# Nanobody variants against a TIGR02450 family Trp-rich protein

The target is a TIGR02450 family Trp-rich protein from Cyanobacteriota.

Target sequence: MAWRPARAWTSQRPVAGYRHFELITQGGRGPLRWVELAAVLAPSQRERVLWSELKDPSRWSSGWQSIPESDEDSSTQ

Starting nanobody, numbered sequentially along the chain: EVQLVESGGGVVQPGGSLRLSCAASGFSISTYVLYWYRQAAGIERELIASIRTSGKTKYVDSVKGRFTISRDNSENTMYLQMNSLRAEDTGLYYCAAFRIPNALRYSAYWGQGTLVTVSS

Predicted complex (target, then binder):
């Protein structure tokens, strides 16, 4: 089965100060396929992320995951 | 009916203090991470403080040492003690509650805001 992006995402490092994102839209073709993610806690904060970046588990985890307290020193919510 | 209602805003001189409250109804805050945001005119809303269910707090640098977030789960209320207020603290202050029951769901509630004006 072909991979498709999830609707819920947690970044492994803060992106613009946020870790929890929701897929709003997607586009592009082939290696340039992307999603647009909105921060759950600040929906006007949007990020475009390539499908290839989403597949990198060191950068993104599918689903909304709890943020360990040990990670809080490096991020805001 | 679920609500977060902020109160305690007002006009205060520089160096003064205010205590904001965020009262929840229709749900229990005990399982939620709680936040204070502020928004000055012409500026994006800024997260300024958070308090986790464990009681662990975080602050942005601009308010550290002056503001204290706290929660009282038995009163279903969160607070923000603001001391040594400055003109740049003027803005609309919002509370928010957030939790993630599982990887596919979240709950988020927002208050309507309470206005804080710091002017001489």

All structures and binding effects here are computed predictions, not experimental measurements.

## 1. Leu104Met

The starting design is the first reference, and its CDR3 residue Leu104 grazes target Trp64. What does methionine do here?

Prediction: Computed affinity stays about the same, so the reference stands. Met104 also just brushes Trp64, suggesting that neither side chain contributes much.

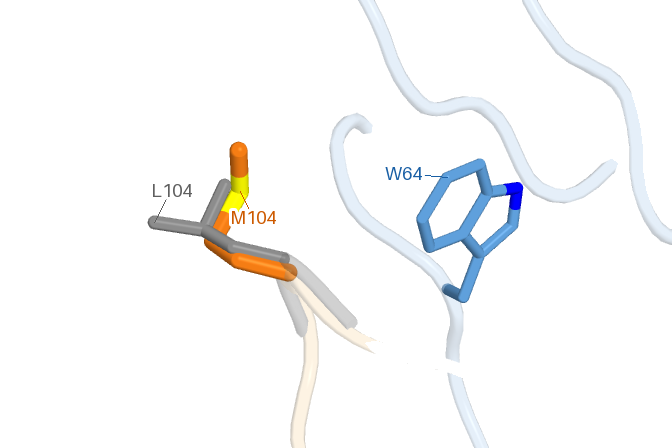
Leu104Met beside target Trp64, with the old side chain gray, the new one orange and the target blue. Dashes in these pictures mark polar contacts in a single prediction; some don't hold up in repeat predictions, and the text doesn't count them.

## 2. Lys58Asn

In CDR2, Lys58 hydrogen-bonds to the backbone of target Glu72 and Ser75. How does the shorter, uncharged asparagine compare?

Prediction: Modelled affinity hardly moves, and lysine stays. Asn58 loses those bonds and only skims target Ser74, so they appear dispensable.

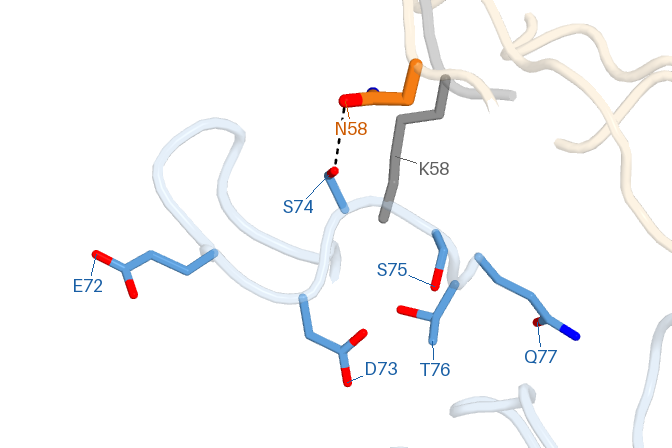
Lys58Asn with the target stretch from Glu72 to Gln77.

## 3. Tyr35Asp

Tyr35 in CDR1 rests against target Leu41. What happens when it becomes aspartate?

Prediction: Predicted affinity falls, and the mutation is dropped. The variant cannot be placed reliably on the target. A small, charged group is probably a poor substitute for an aromatic ring beside leucine.

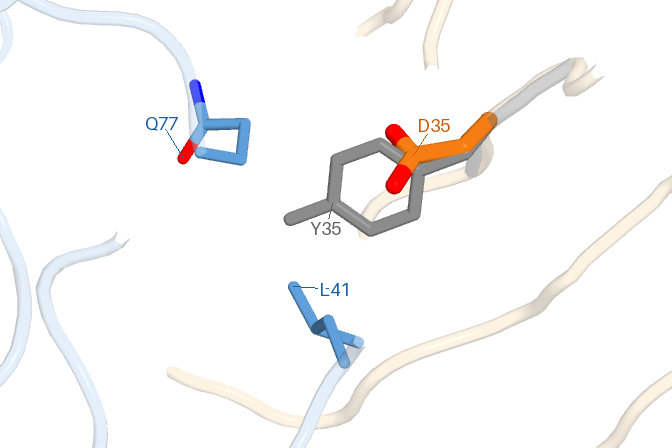
Tyr35Asp overlaid on the reference pose, with target Leu41 and Gln77.

## 4. Arg105Asn

Arg105 in CDR3 makes only glancing contact with target Trp64. Does a change to asparagine matter?

Prediction: Expected affinity holds level, leaving the reference unchanged. Asn105 is just as marginal to Trp64, and the positive charge seems unnecessary.

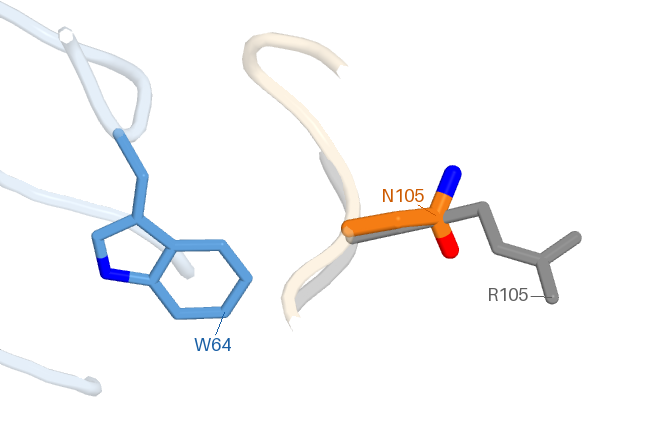
Arg105Asn near target Trp64.

## 5. Ala103Pro and Leu104Phe

In CDR3, Ala103 lies against target Gly63 and shares a backbone hydrogen bond with target Trp64, which Leu104 grazes. What follows from proline at 103 and phenylalanine at 104?

Prediction: Predicted affinity rises, and this variant becomes the reference. Pro103 keeps alanine's contacts, while the Phe104 backbone hydrogen-bonds to target Arg7. Proline may stiffen the loop in its bound shape, but this variant alone cannot separate the two mutations.

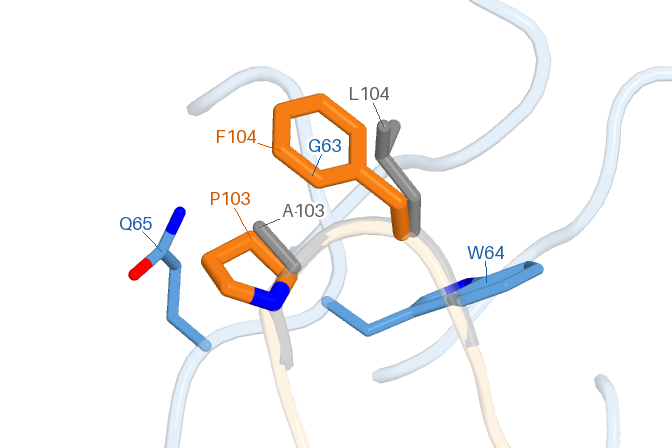
Ala103Pro and Leu104Phe with target Gly63, Trp64 and Gln65.

## 6. Lys56Arg

Lys56 in CDR2 leans on target Glu69, hydrogen-bonds to its backbone and forms a salt bridge with target Glu72. How does arginine fare?

Prediction: There is little change in computed affinity, and Lys56 remains. Arg56 keeps the Glu69 contacts without the salt bridge, which may therefore add little.

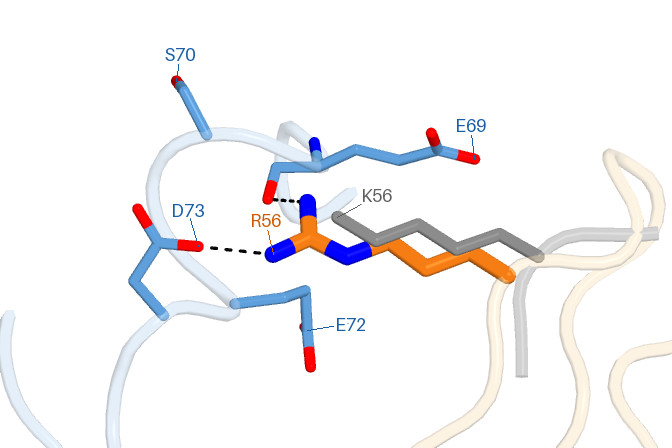
Lys56Arg with target Glu69, Ser70, Glu72 and Asp73.

## 7. Phe98Glu

The ring of Phe98 in CDR3 sits against target His20, Val40 and Leu41. What if glutamate takes its place?

Prediction: Predicted affinity falls sharply, so Phe98 stays. No dependable bound arrangement emerges. The likely cost is losing the ring's packing while bringing a charge to a largely nonpolar patch.

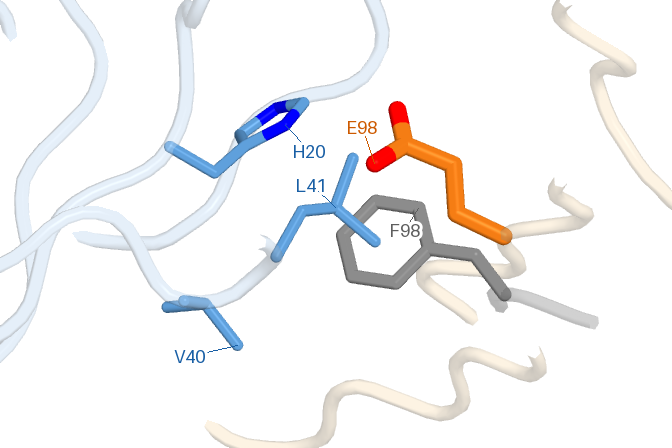
Phe98Glu with target His20, Val40 and Leu41.

## 8. Pro103Arg and Arg105Asn

Binder Pro103 touches target Gly63 and bonds to the backbone of target Trp64, a residue that Arg105 only skims. What do arginine at 103 and asparagine at 105 do together?

Prediction: Modelled affinity falls, and neither mutation is kept. Arg103 retains proline's contacts and adds hydrogen bonds to target Ser62, while Asn105 still skims Trp64. Since Arg105Asn alone is neutral in variant 4, losing proline's rigidity is the likelier cause.

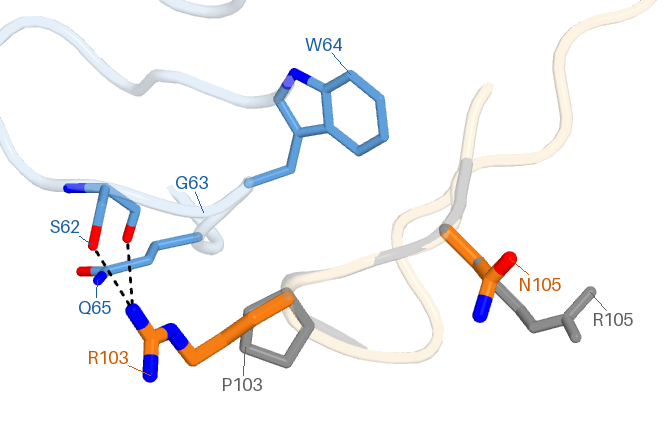
Pro103Arg and Arg105Asn with target Ser62 through Gln65.

## 9. Pro103Leu

How does leucine compare with the binder's Pro103, which meets target Gly63 and the Trp64 backbone?

Prediction: Expected affinity falls, and proline is retained. Leu103 preserves these contacts and also reaches target Gln65. Added contact again fails to help, hinting that loop shape matters more here.

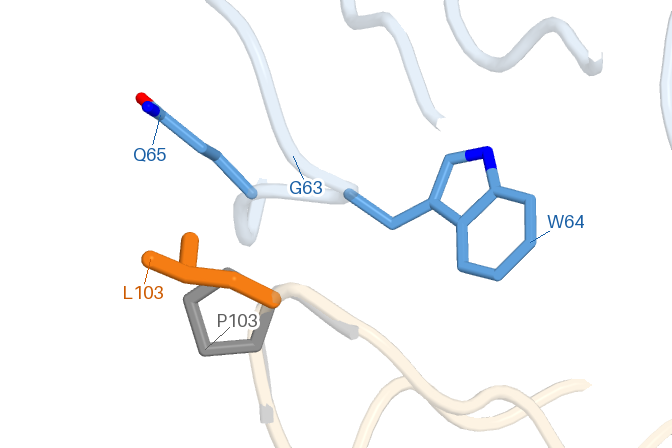
Pro103Leu with target Gly63, Trp64 and Gln65.

## 10. Lys56Arg and Arg105Asn

Binder Lys56 engages target Glu69 and Glu72, while Arg105 brushes target Trp64. What comes of combining arginine at 56 with asparagine at 105?

Prediction: The pair leaves predicted affinity about where it is, and the reference stands. Arg56 keeps the Glu69 backbone bond and forms its salt bridge with target Asp73 instead. Asn105 still brushes Trp64. Both positions seem tolerant of these substitutions.

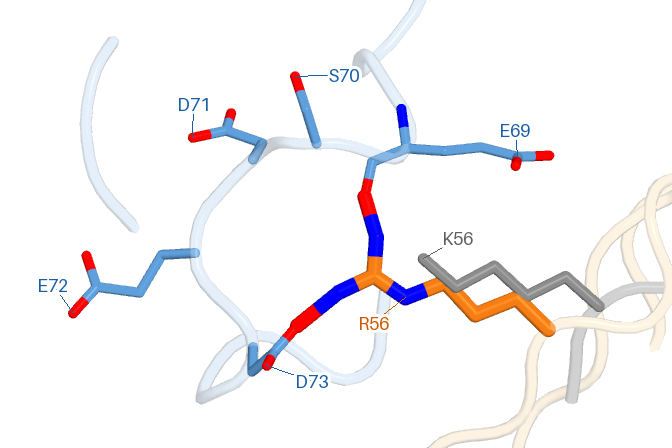
Lys56Arg with target Glu69 through Asp73.

## 11. Ile100Tyr

Ile100 in CDR3 nestles against target His20 and Trp64. What is the effect of tyrosine?

Prediction: Computed affinity falls steeply, so isoleucine stays. The variant's placement is too uncertain to assign contacts. The longer, hydroxyl-tipped ring may not fit a space suited to a compact aliphatic group.

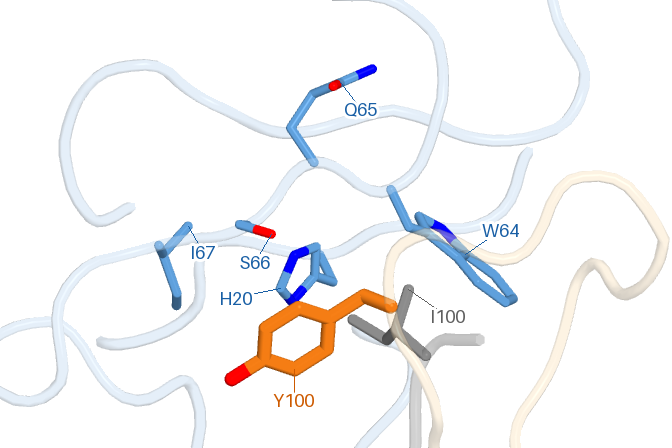
Ile100Tyr with target His20 and Trp64 through Ile67.

## 12. Ala108Leu

Ala108 in CDR3 has no consistent contact with the target. What happens with the larger leucine?

Prediction: Predicted affinity rises greatly, making this the new reference. Leu108 reaches target Leu41, while binder Trp110 loses its contact there and binder Lys58 gains one with target Asp73. Leucine plausibly extends the hydrophobic packing around Leu41.

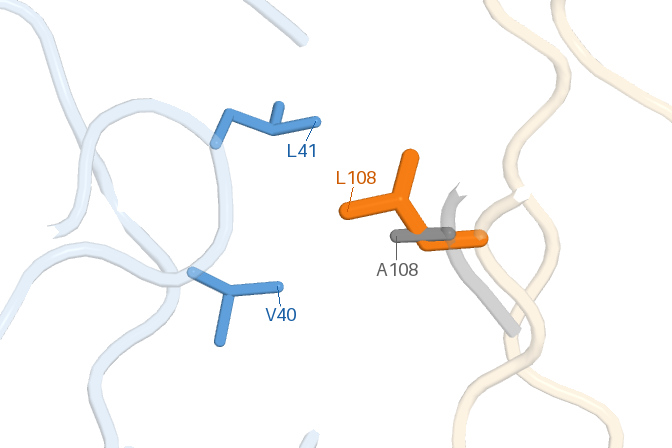
Ala108Leu with target Val40 and Leu41.

## 13. Leu108Trp

Binder Leu108 now lies against target Leu41. How does tryptophan do in its place?

Prediction: Modelled affinity falls a long way, and leucine stays. Trp108 still meets Leu41, and binder Glu44 gains a hydrogen bond to target Ser44. In CDR2, however, Arg52 loses its bond to the target Ile67 backbone and its salt bridge with target Glu69, and Lys56 no longer leans on Glu69. The bulky ring may shift how the whole nanobody sits.

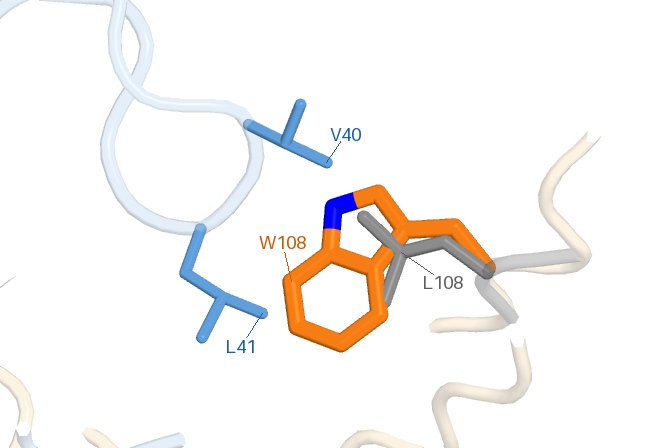
Leu108Trp with target Val40 and Leu41.

## 14. Pro103Ala

Binder Pro103 contacts target Gly63 and the Trp64 backbone. What if it returns to alanine while Phe104 remains?

Prediction: With alanine back, predicted affinity falls, so proline is kept. The contacts are unchanged and do not explain the result. This isolates a contribution from proline, probably through its restricted backbone.

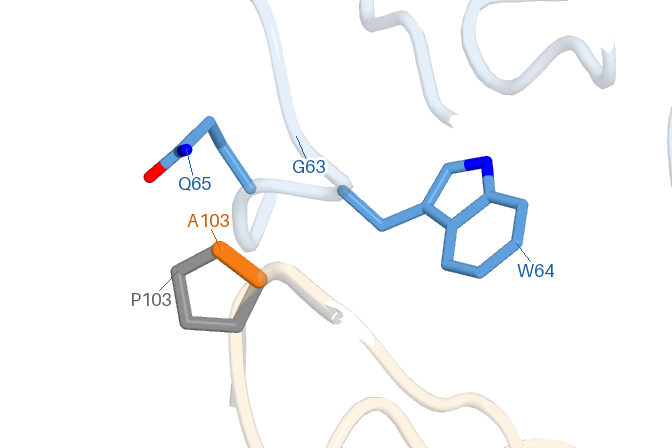
Pro103Ala with target Gly63, Trp64 and Gln65.

## 15. Lys58Asn and Tyr106Met

Binder Lys58 touches target Glu72 and Asp73 and bonds to the Glu72 backbone, while Tyr106 in CDR3 rests on target Val40 and Trp64. How do asparagine at 58 and methionine at 106 fare?

Prediction: Expected affinity falls heavily, and both mutations are discarded. Asn58 scarcely reaches Glu72, Met106 keeps tyrosine's partners, and binder Glu44 bonds to target Ser44. Lys58Asn is neutral in variant 2, so the lost aromatic ring is the likelier cause, although Tyr106Met is not tested alone.

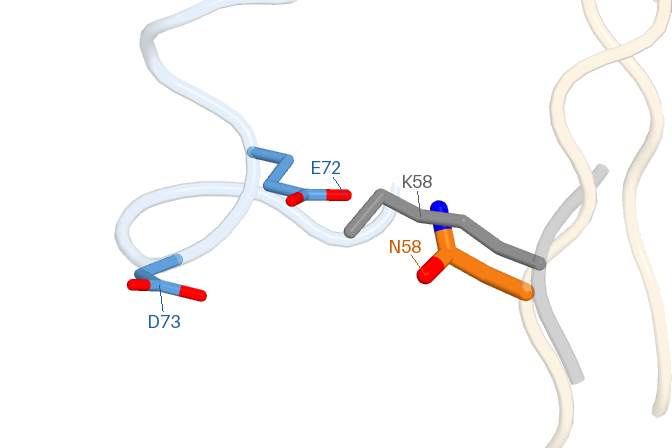
Lys58Asn with target Glu72 and Asp73.

## 16. Ser107Leu

Ser107 in CDR3 makes no lasting contact with the target. Does leucine change anything?

Prediction: Computed affinity rises, and the variant becomes the reference. Leu107 has no regular target partner either. Binder Glu44 gains a hydrogen bond to target Ser44, and binder Leu108 loses its packing against target Leu41. That bond also appears in variants 13 and 15, so the contacts do not explain the gain.

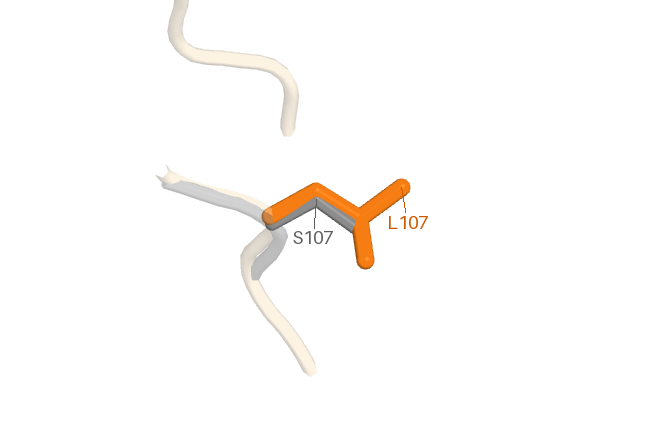
Ser107Leu, with no target residue near enough to draw.

## 17. Phe104Glu

The backbone of binder Phe104 hydrogen-bonds to target Arg7. What does glutamate do here?

Prediction: Predicted affinity is essentially unchanged, and Phe104 stays. Glu104 makes the same backbone bond, which presumably depends little on the side chain.

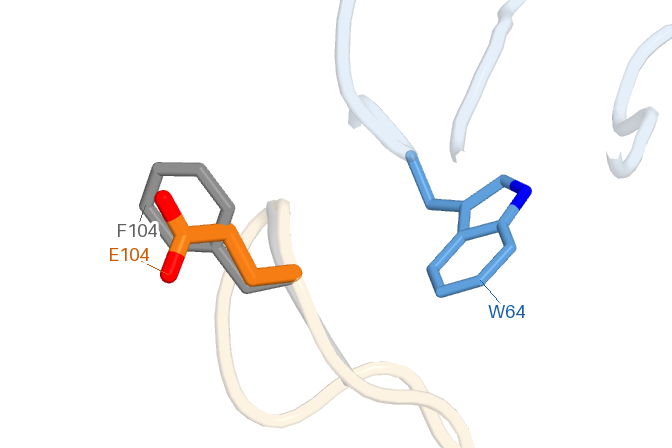
Phe104Glu near target Trp64.

## The final design

Variant 16 is the best overall, with predicted affinity far above that of the start and a confidently modelled interface. It carries Ala103Pro, Leu104Phe, Ser107Leu and Ala108Leu.

Final sequence: EVQLVESGGGVVQPGGSLRLSCAASGFSISTYVLYWYRQAAGIERELIASIRTSGKTKYVDSVKGRFTISRDNSENTMYLQMNSLRAEDTGLYYCAAFRIPNPFRYLLYWGQGTLVTVSS

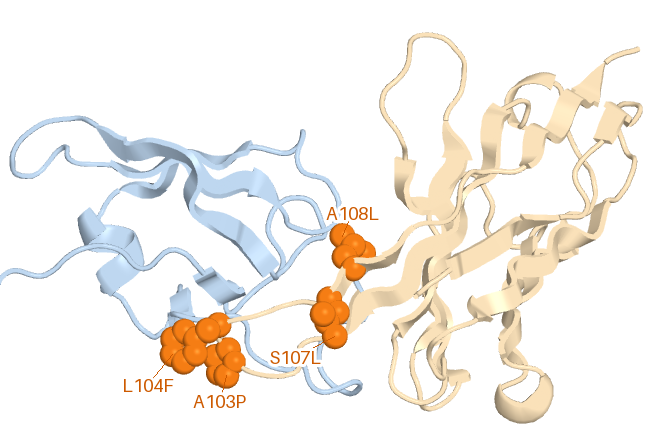
The final complex, with the target pale blue, the binder pale orange and the side chains that differ from the start as orange spheres.

## What does this target want from a binder?

The predictions favor well-fitted hydrophobic side chains against target His20, Val40, Leu41 and Trp64. On the binder, that means aromatic rings at 35, 98 and probably 106, where tyrosine also hydrogen-bonds to target Glu22 in the final design, and a compact isoleucine at 100. Proline is preferred at 103, where the loop pairs with the target backbone. Leucine is favored at 107 and 108, although neither keeps a steady target contact in the final model.

Binder Arg52, Ser54, Lys56 and Lys58 supply basic and polar partners for the target's acidic stretch from Glu69 to Asp73. Positions 56, 58, 104 and 105 tolerate the single substitutions tried.

The predictions argue against acidic residues at 35 or 98, bulky rings at 100 or 108, and replacing Pro103, even with a side chain that touches more of the target.